The target was the ribonuclease P protein component from Nitrosomonadales.

Target sequence: MQTLVMLKKTDEFSSVFSFRKRISSHFFVVHYRPSLSPSMRVGFVVAKKVAKHAVERNYMRRVLREVCRHGLTVSLTADVVIQVQKKFIKQDFSQVNQELNVILNKIQKKLNGE

Starting minibinder sequence: NEEEVLELFQEVFSAVANFQRESDDEKKKAEISRRFEAVVAGIEAGEDALKILSELLAYVRSQ

A model of the two together, with the target as the first chain:
């Protein structure tokens, strides 16, 4: 199991956003930039516009942490901000996992092939 | 407190990111980006984070 490193400070999120690279899917907009560290660092953005109730937002953050710890097939040297653009629920787990793996594989190719 | 700041920052980040993707108005996009960077710098400099994040959120939503 890979140690998951989280983005925590506002300047870390801003740094990723300012790089202007992103890939979208049904549930997500994933912003990224080359990492300043040897491991992937991940931040989550789950706004009230996407889910009104805190319990819903906290559920989604928990799922994202689990997918990032255990469900990913790639390891990146990138800073990544996963912005949720549509609420997901338990029935969506397979699609959530698939979408994130597809996006992170694309990011890996772009960072390595460019 | 830090929890309130982080939650409000997520609202601001989402609003700014959505505006940047959806808008065709390059002048407004540039101004919103400038304001977002200034707010982040202000937070690092010790300004009142809840105040300046709230002001930016209201500004973006009014555009």
């Amino acid at each position: 199991m890979q140690t998951l490193v989280m983005l925590k400070k506002t300047d870390e999120f801003s740094s990723v956003f300012s790089f202007r690279k992103r890939i979208s899917s049904h549930f997500f907009v994933v912003h990224y930039r080359p990492s300043l560290s040897p491991s992937m660092r991940v931040g989550f953005v789950v706004a009230k516009k996407v889910a009104k109730h805190a319990v819903e937002r906290n559920y989604m953050r928990r799922v994202l942490r689990e997918v990032c710890r255990h469900g990913l097939t790639v390891s990146l040297t990138a800073d990544v901000v996963i912005q949720v653009q549509k609420k997901f629920i338990k029935q969506d787990f397979s699609q959530v996992n698939q979408e994130l793996n597809v996006i992170l594989n694309k990011i890996q190719k772009k960072l390595n092939g460019e | 407190n830090e929890e309130e700041v982080l939650e409000l920052f997520q609202e601001v980040f989402s609003a700014v990111a959505n505006f940047q993707r959806e808008s065709d108005d390059e002048k407004k996009k540039a101004e919103i980006s400038r304001r977002f960077e200034a707010v982040v710098a202000g937070i690092e400099a010790g300004e009142d984070a809840l105040k300046i994040l709230s002001e930016l959120l209201a500004y973006v939503r009014s555009q």

All structures and binding outcomes described here were computed, and none was measured in an experiment.

The first trial changed E to D at position 11, on the binder's first helix, and produced a large predicted gain. The glutamate had rested against target A47 and K48 and hydrogen-bonded to the K48 backbone. Aspartate kept both interactions with K48 while giving up the one with A47. It carries the same charge on a side chain one carbon shorter, so it may have made that hydrogen bond with less flexibility to lose. This variant became the parent sequence, the best design so far and the base for further substitutions.

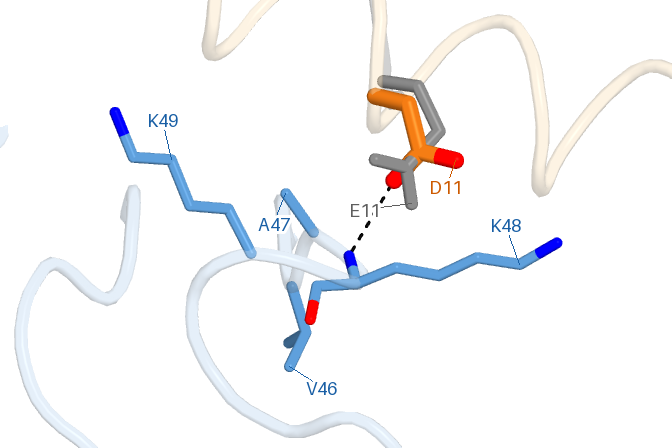
E to D at binder position 11, with the old side chain in gray, the new one in orange, and target V46, A47, K48 and K49 in blue. Only one of the repeated predictions is pictured each time, with dashes for its possible hydrogen bonds; the text follows the consensus of the predictions, so the two can differ.

Next door, Q to M at position 10 was strongly disfavored by the calculation. The binder's glutamine had lain against target V45 and formed hydrogen bonds with the V46 backbone and with R61. Methionine is similar in length but lacks the amide that made those bonds, which may be why the variant could not be placed reliably on the target.

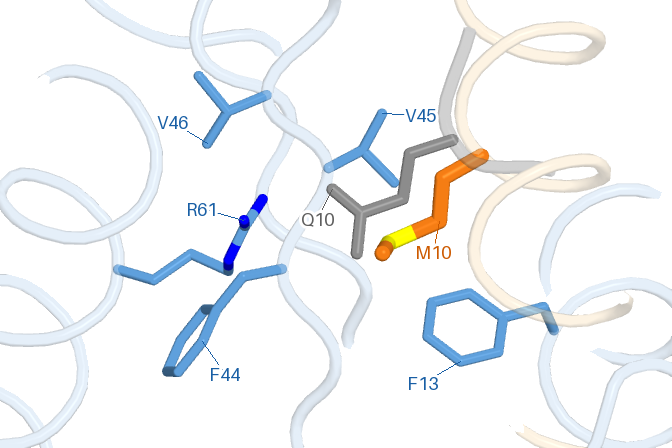
Q to M at binder position 10, near target F13, F44, V45, V46 and R61.

On the second helix, F to L at position 36 brought a large predicted loss. Binder F36 had pressed against target S14 and F17, whereas the leucine variant had no dependable binding geometry. Leucine is also hydrophobic, so the site probably relied on the reach or flat face of the ring. The parent sequence kept F36.

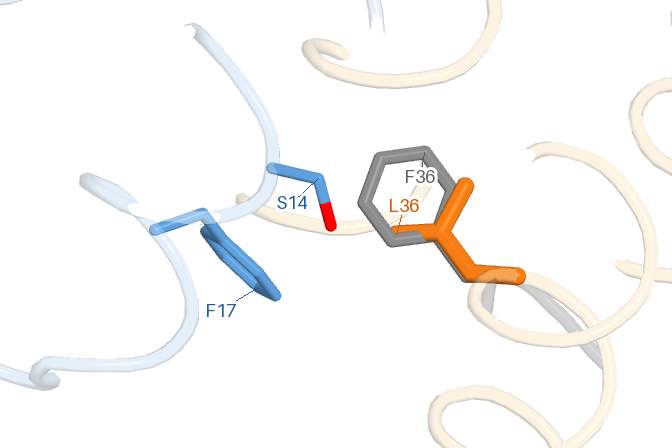
F to L at binder position 36, overlaid on the parent sequence's pose beside target S14 and F17.

Trial 4 substituted Q to E at position 10, and the calculation disfavored it heavily. Glutamate has almost the shape of glutamine and might seem a natural partner for target R61, yet the modelled complex became uncertain. A charged carboxylate cannot donate a hydrogen bond. If glutamine was acting as a donor to the target's V46 backbone, glutamate could not have replaced it.

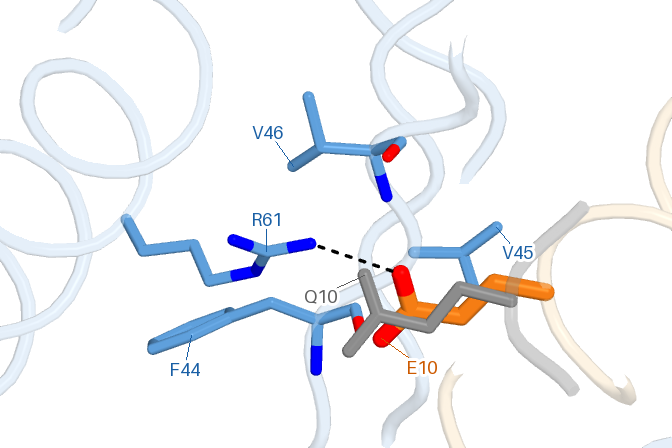
Q to E at binder position 10, with target F44, V45, V46 and R61.

Changing Q to Y at position 10 also gave a large predicted loss, with no convincing placement of the binder. Tyrosine can form hydrogen bonds, but its hydroxyl sits at the far end of a rigid ring. It was probably unable to meet target V46 and R61 where the glutamine amide had.

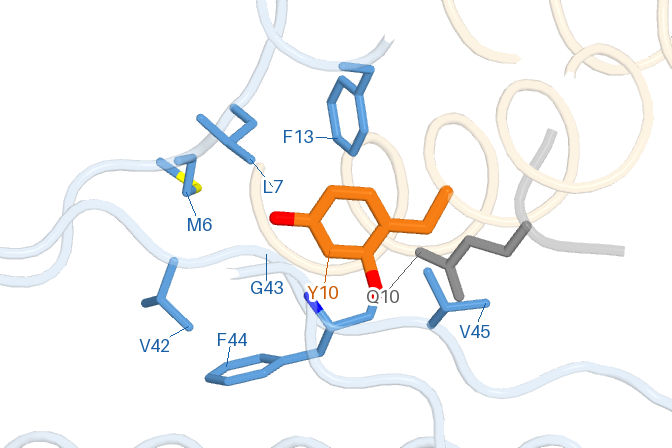
Q to Y at binder position 10, among target residues including F13, V42, G43, F44 and V45.

In trial 6, D to G at position 11 was strongly disfavored. The aspartate had touched target K48 and bonded to its backbone, and with glycine the binder's location was no longer well defined. Both acidic residues had offered a side chain to this part of the target, while glycine offers none. It also tends to loosen helices, so either effect could have contributed. D11 stayed in the binder.

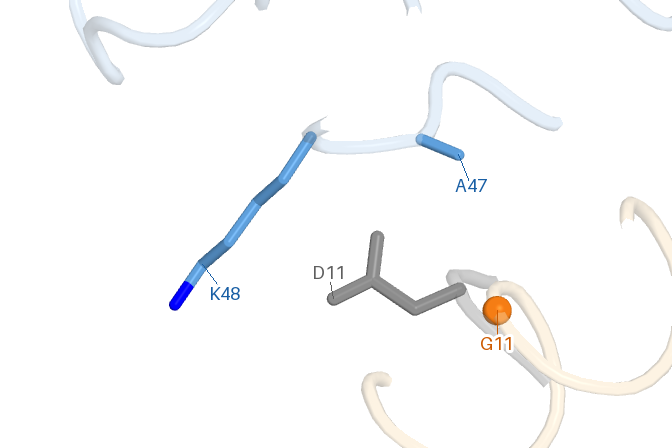
D to G at binder position 11, beside target A47 and K48.

The substitution of F to G at position 9 led to a large predicted loss. Binder F9, on the first helix, had covered target T10 and F13, and glycine made no consistent contact with the target. Removing the ring likely uncovered a hydrophobic patch, perhaps with an added cost to helix stability.

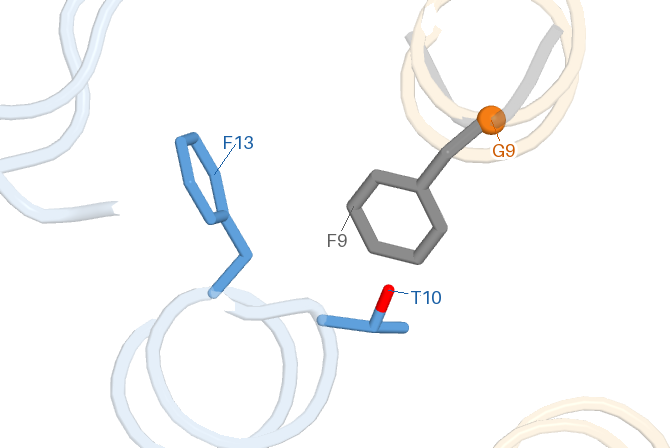
F to G at binder position 9, facing target T10 and F13.

Trial 8, Q to A at position 10, was heavily disfavored by the calculation. No trustworthy complex emerged to compare with glutamine's contacts at target V45, V46 and R61. Alanine suits a helix and is too small to crowd its neighbors, so excess bulk could hardly explain all the losses at this position. The missing amide was the more likely common cause.

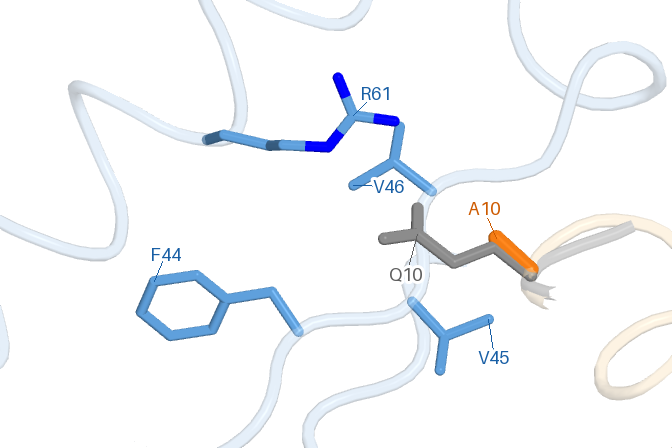
Q to A at binder position 10, superimposed on the parent sequence's pose with target F44, V45, V46 and R61.

With F to L at position 13, the predicted loss was again large. Binder F13 had reached from the first helix into a mostly hydrophobic pocket lined by the target's own F13, along with F17, H31, V45 and V81. The leucine variant had no clear docking arrangement. A smaller, nonaromatic side chain presumably filled this pocket less completely.

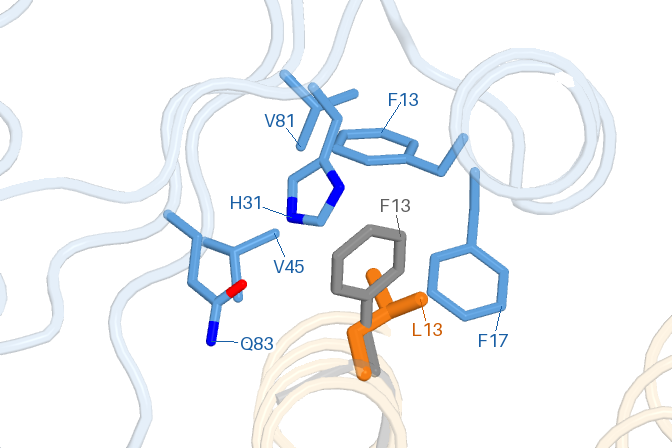
F to L at binder position 13, laid over the parent sequence's pose among target F13, F17, H31, V45, V81 and Q83.

Trial 10 changed E to M at position 37, on the second helix, and the calculation favored it. Glutamate had only grazed target S18, and methionine made similarly faint contact with S14 and S18. Those contacts did not explain the gain, although an uncharged side chain may have been easier to accommodate at the rim of the interface. M37 joined D11 in the parent sequence.

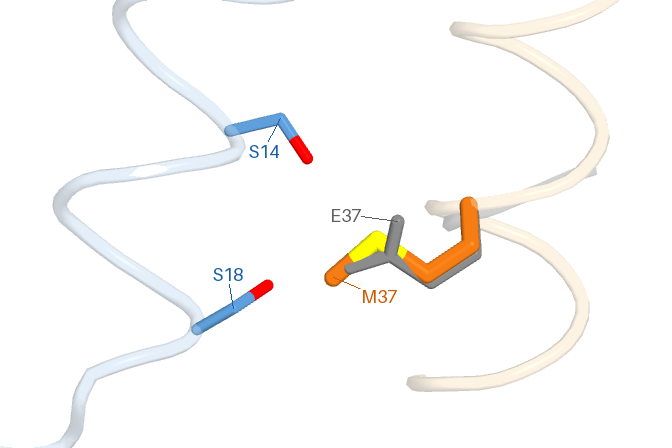
E to M at binder position 37, near target S14 and S18.

On that background, F to I at position 9 caused a large predicted loss. The phenylalanine had lain across target T10 and F13, but with isoleucine the binding mode was unresolved. Together with the glycine result, this suggested that the site needed the broad ring itself and that hydrophobic character alone was insufficient.

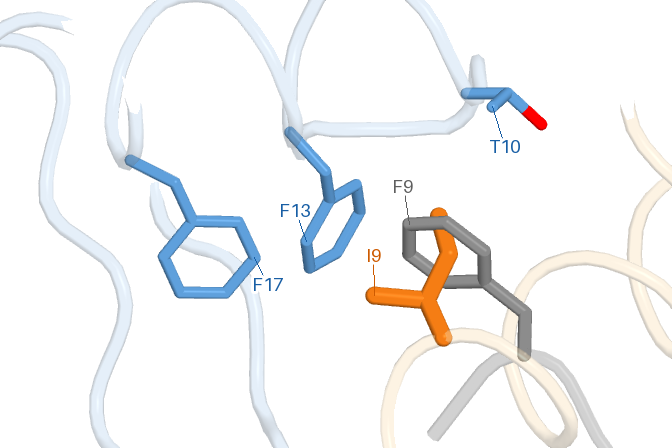
F to I at binder position 9, with target T10, F13 and F17.

Trial 12 repeated F to L at position 13, now with M37 in the binder, and it was strongly disfavored once more. Phenylalanine's seat among target F13, F17, H31, V45 and V81 again gave way to an uncertain complex. The substitution on the second helix evidently did not make up for losing this ring.

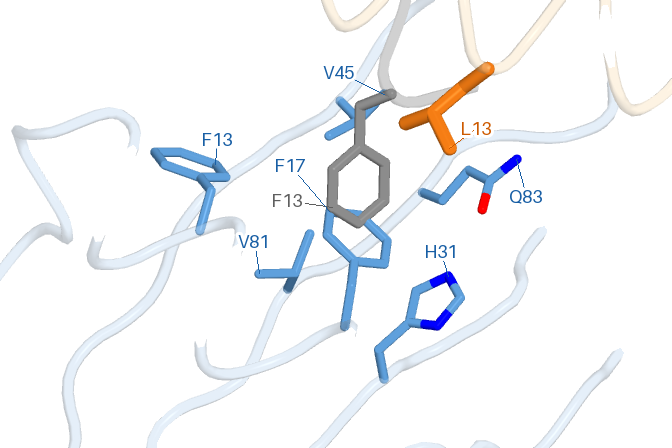
F to L at binder position 13, surrounded by target F13, F17, H31, V45, V81 and Q83.

Substituting V to A at position 40 left the prediction essentially unchanged. In the parent sequence, this second-helix valine touched target T10, D11 and S14. Alanine kept the T10 contact and added a backbone hydrogen bond to that residue. Elsewhere, binder M37 settled against target S14, binder I43 against target T10, and binder E44 against target K9. These adjustments may have offset the contacts that were lost, but with no net advantage, V40 was retained.

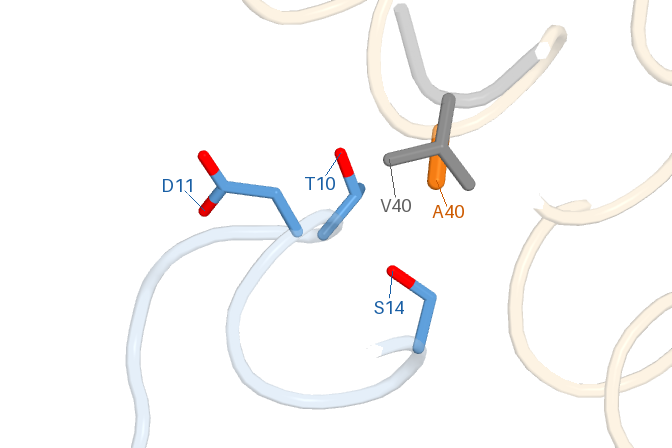
V to A at binder position 40, next to target T10, D11 and S14.

Trial 14 returned to Q to M at position 10 and again gave a large predicted loss. As before, the binder could not be positioned with any certainty. Methionine might have covered target V45, but it was presumably no substitute for glutamine's hydrogen bonds to V46 and R61.

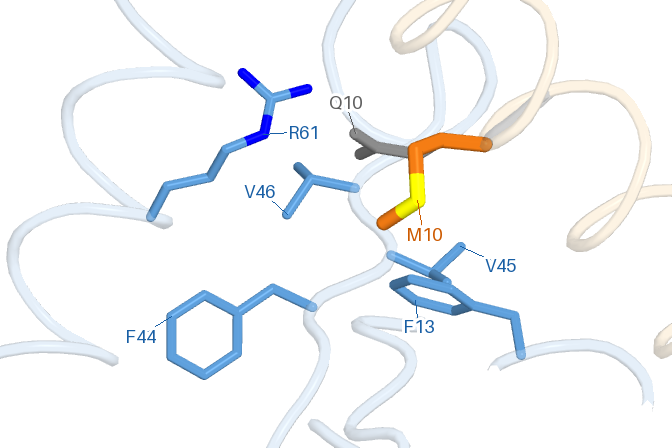
Q to M at binder position 10, overlaid on the parent sequence's pose near target F13, F44, V45, V46 and R61.

At the same site, Q to R at position 10 was sharply disfavored and yielded no reliable bound structure. Arginine has hydrogen-bond donors, but it is longer than glutamine and would bring a positive charge close to target R61. Like the other replacements, it probably failed to match a site suited to a compact, neutral group that both donates and accepts hydrogen bonds.

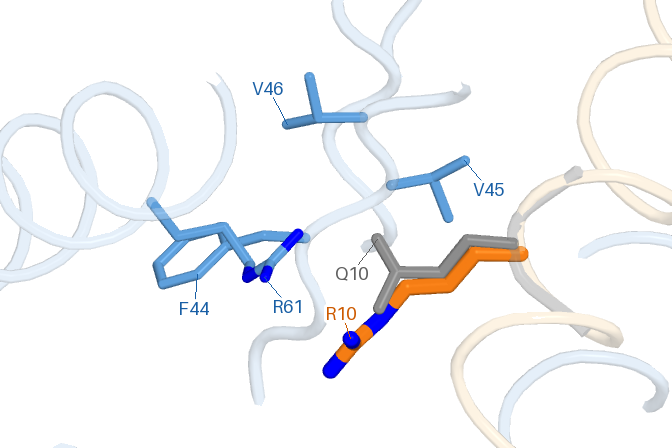
Q to R at binder position 10, alongside target F44, V45, V46 and R61.

Trial 16 made the substitution F to W at position 13, for a large predicted loss. Tryptophan preserved aromatic character, yet the model found no secure fit for the variant. The pocket formed by target F13, F17, H31, V45 and V81 appeared selective for size and shape, with leucine likely filling too little of it and tryptophan needing too much room.

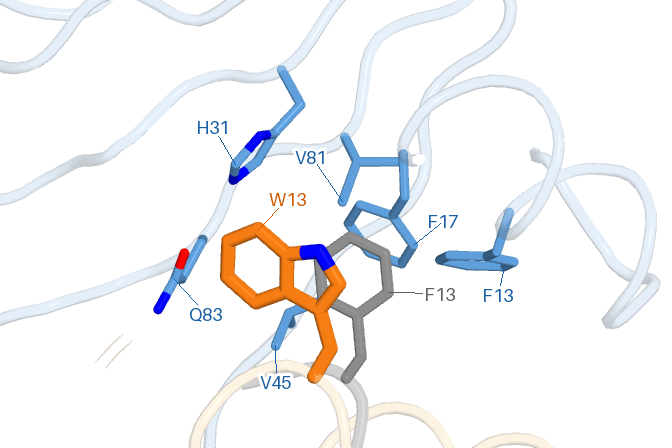
F to W at binder position 13, among target F13, F17, H31, V45, V81 and Q83.

Near the start of the first helix, L to M at position 6 produced a predicted gain. Leucine had only brushed target K8, whereas methionine lay against target F13, a ring also contacted by binder F9 and F13. The longer, unbranched side chain seemed able to reach this hydrophobic cluster and extend it. M6 was carried forward in the parent sequence with D11 and M37.

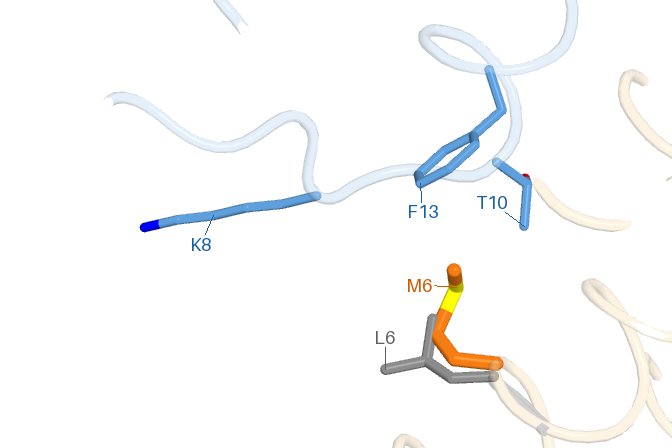
L to M at binder position 6, with target K8, T10 and F13.

In trial 18, V to L at position 40 was strongly disfavored by the calculation. Valine contacted target D11 and S14 in the current parent sequence, and leucine kept only S14. Binder E44 also lost its contact with target D11, and binder R21 lost its contact with target V29. Since the smaller alanine had been tolerated, the extra bulk may have nudged the binder out of position.

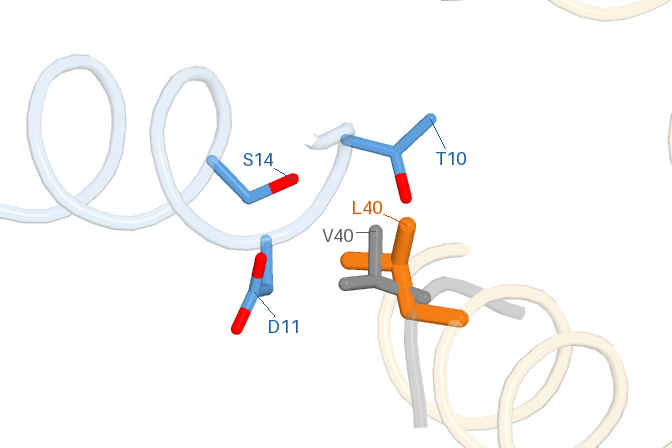
V to L at binder position 40, beside target T10, D11 and S14.

Changing M to L at position 37 made no appreciable difference to the prediction. Both side chains only skimmed target S14 and S18. This fit the idea that the earlier gain came from replacing glutamate with something nonpolar, with little dependence on its exact shape. The parent sequence kept M37.

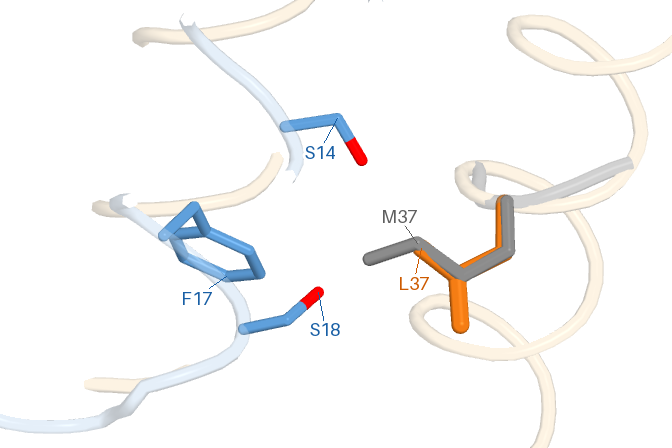
M to L at binder position 37, near target S14, F17 and S18.

The best design overall combined L to M at position 6, E to D at position 11 and E to M at position 37. It showed a large predicted gain over the starting sequence, and its interface was modelled with confidence.

Final minibinder sequence: NEEEVMELFQDVFSAVANFQRESDDEKKKAEISRRFMAVVAGIEAGEDALKILSELLAYVRSQ

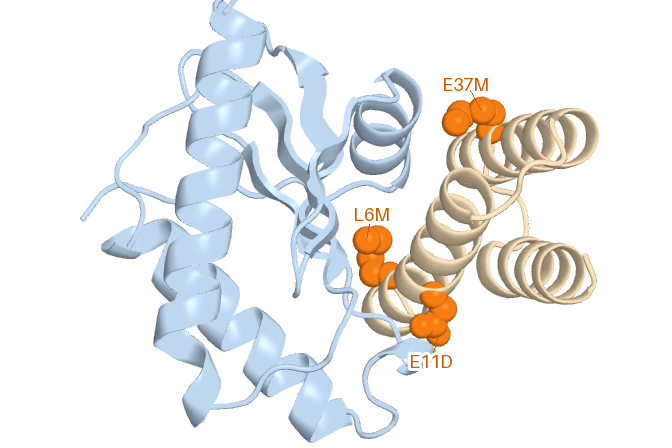
The whole final complex, with the target in pale blue, the binder in pale orange, and binder side chains M6, D11 and M37 as orange spheres.

Against this target, the predictions favored a closely fitted hydrophobic center. That meant phenylalanine at binder position 13 for the pocket of target F13, F17, H31, V45 and V81, flanked by phenylalanine at position 9 against target T10 and F13 and at position 36 against target S14 and F17. A flexible methionine at position 6 extended the cluster.

Beside that center, they favored precise polar groups: glutamine at binder position 10 for the target's V46 backbone and R61, and a short aspartate at position 11 for the target's K48 backbone. Binder E7 also formed salt bridges with target R57 and R61, and binder S14 and N18 hydrogen-bonded to target Q83, although no trial tested their importance.

On the second helix, the calculation preferred a nonpolar residue such as methionine or leucine at position 37, and a small one such as valine or alanine at position 40. The changes it argued against were replacing the binder's Q10 amide, trading its interface phenylalanines for aliphatic side chains, putting glycine at position 9 or 11, and adding bulk at position 13 or 40.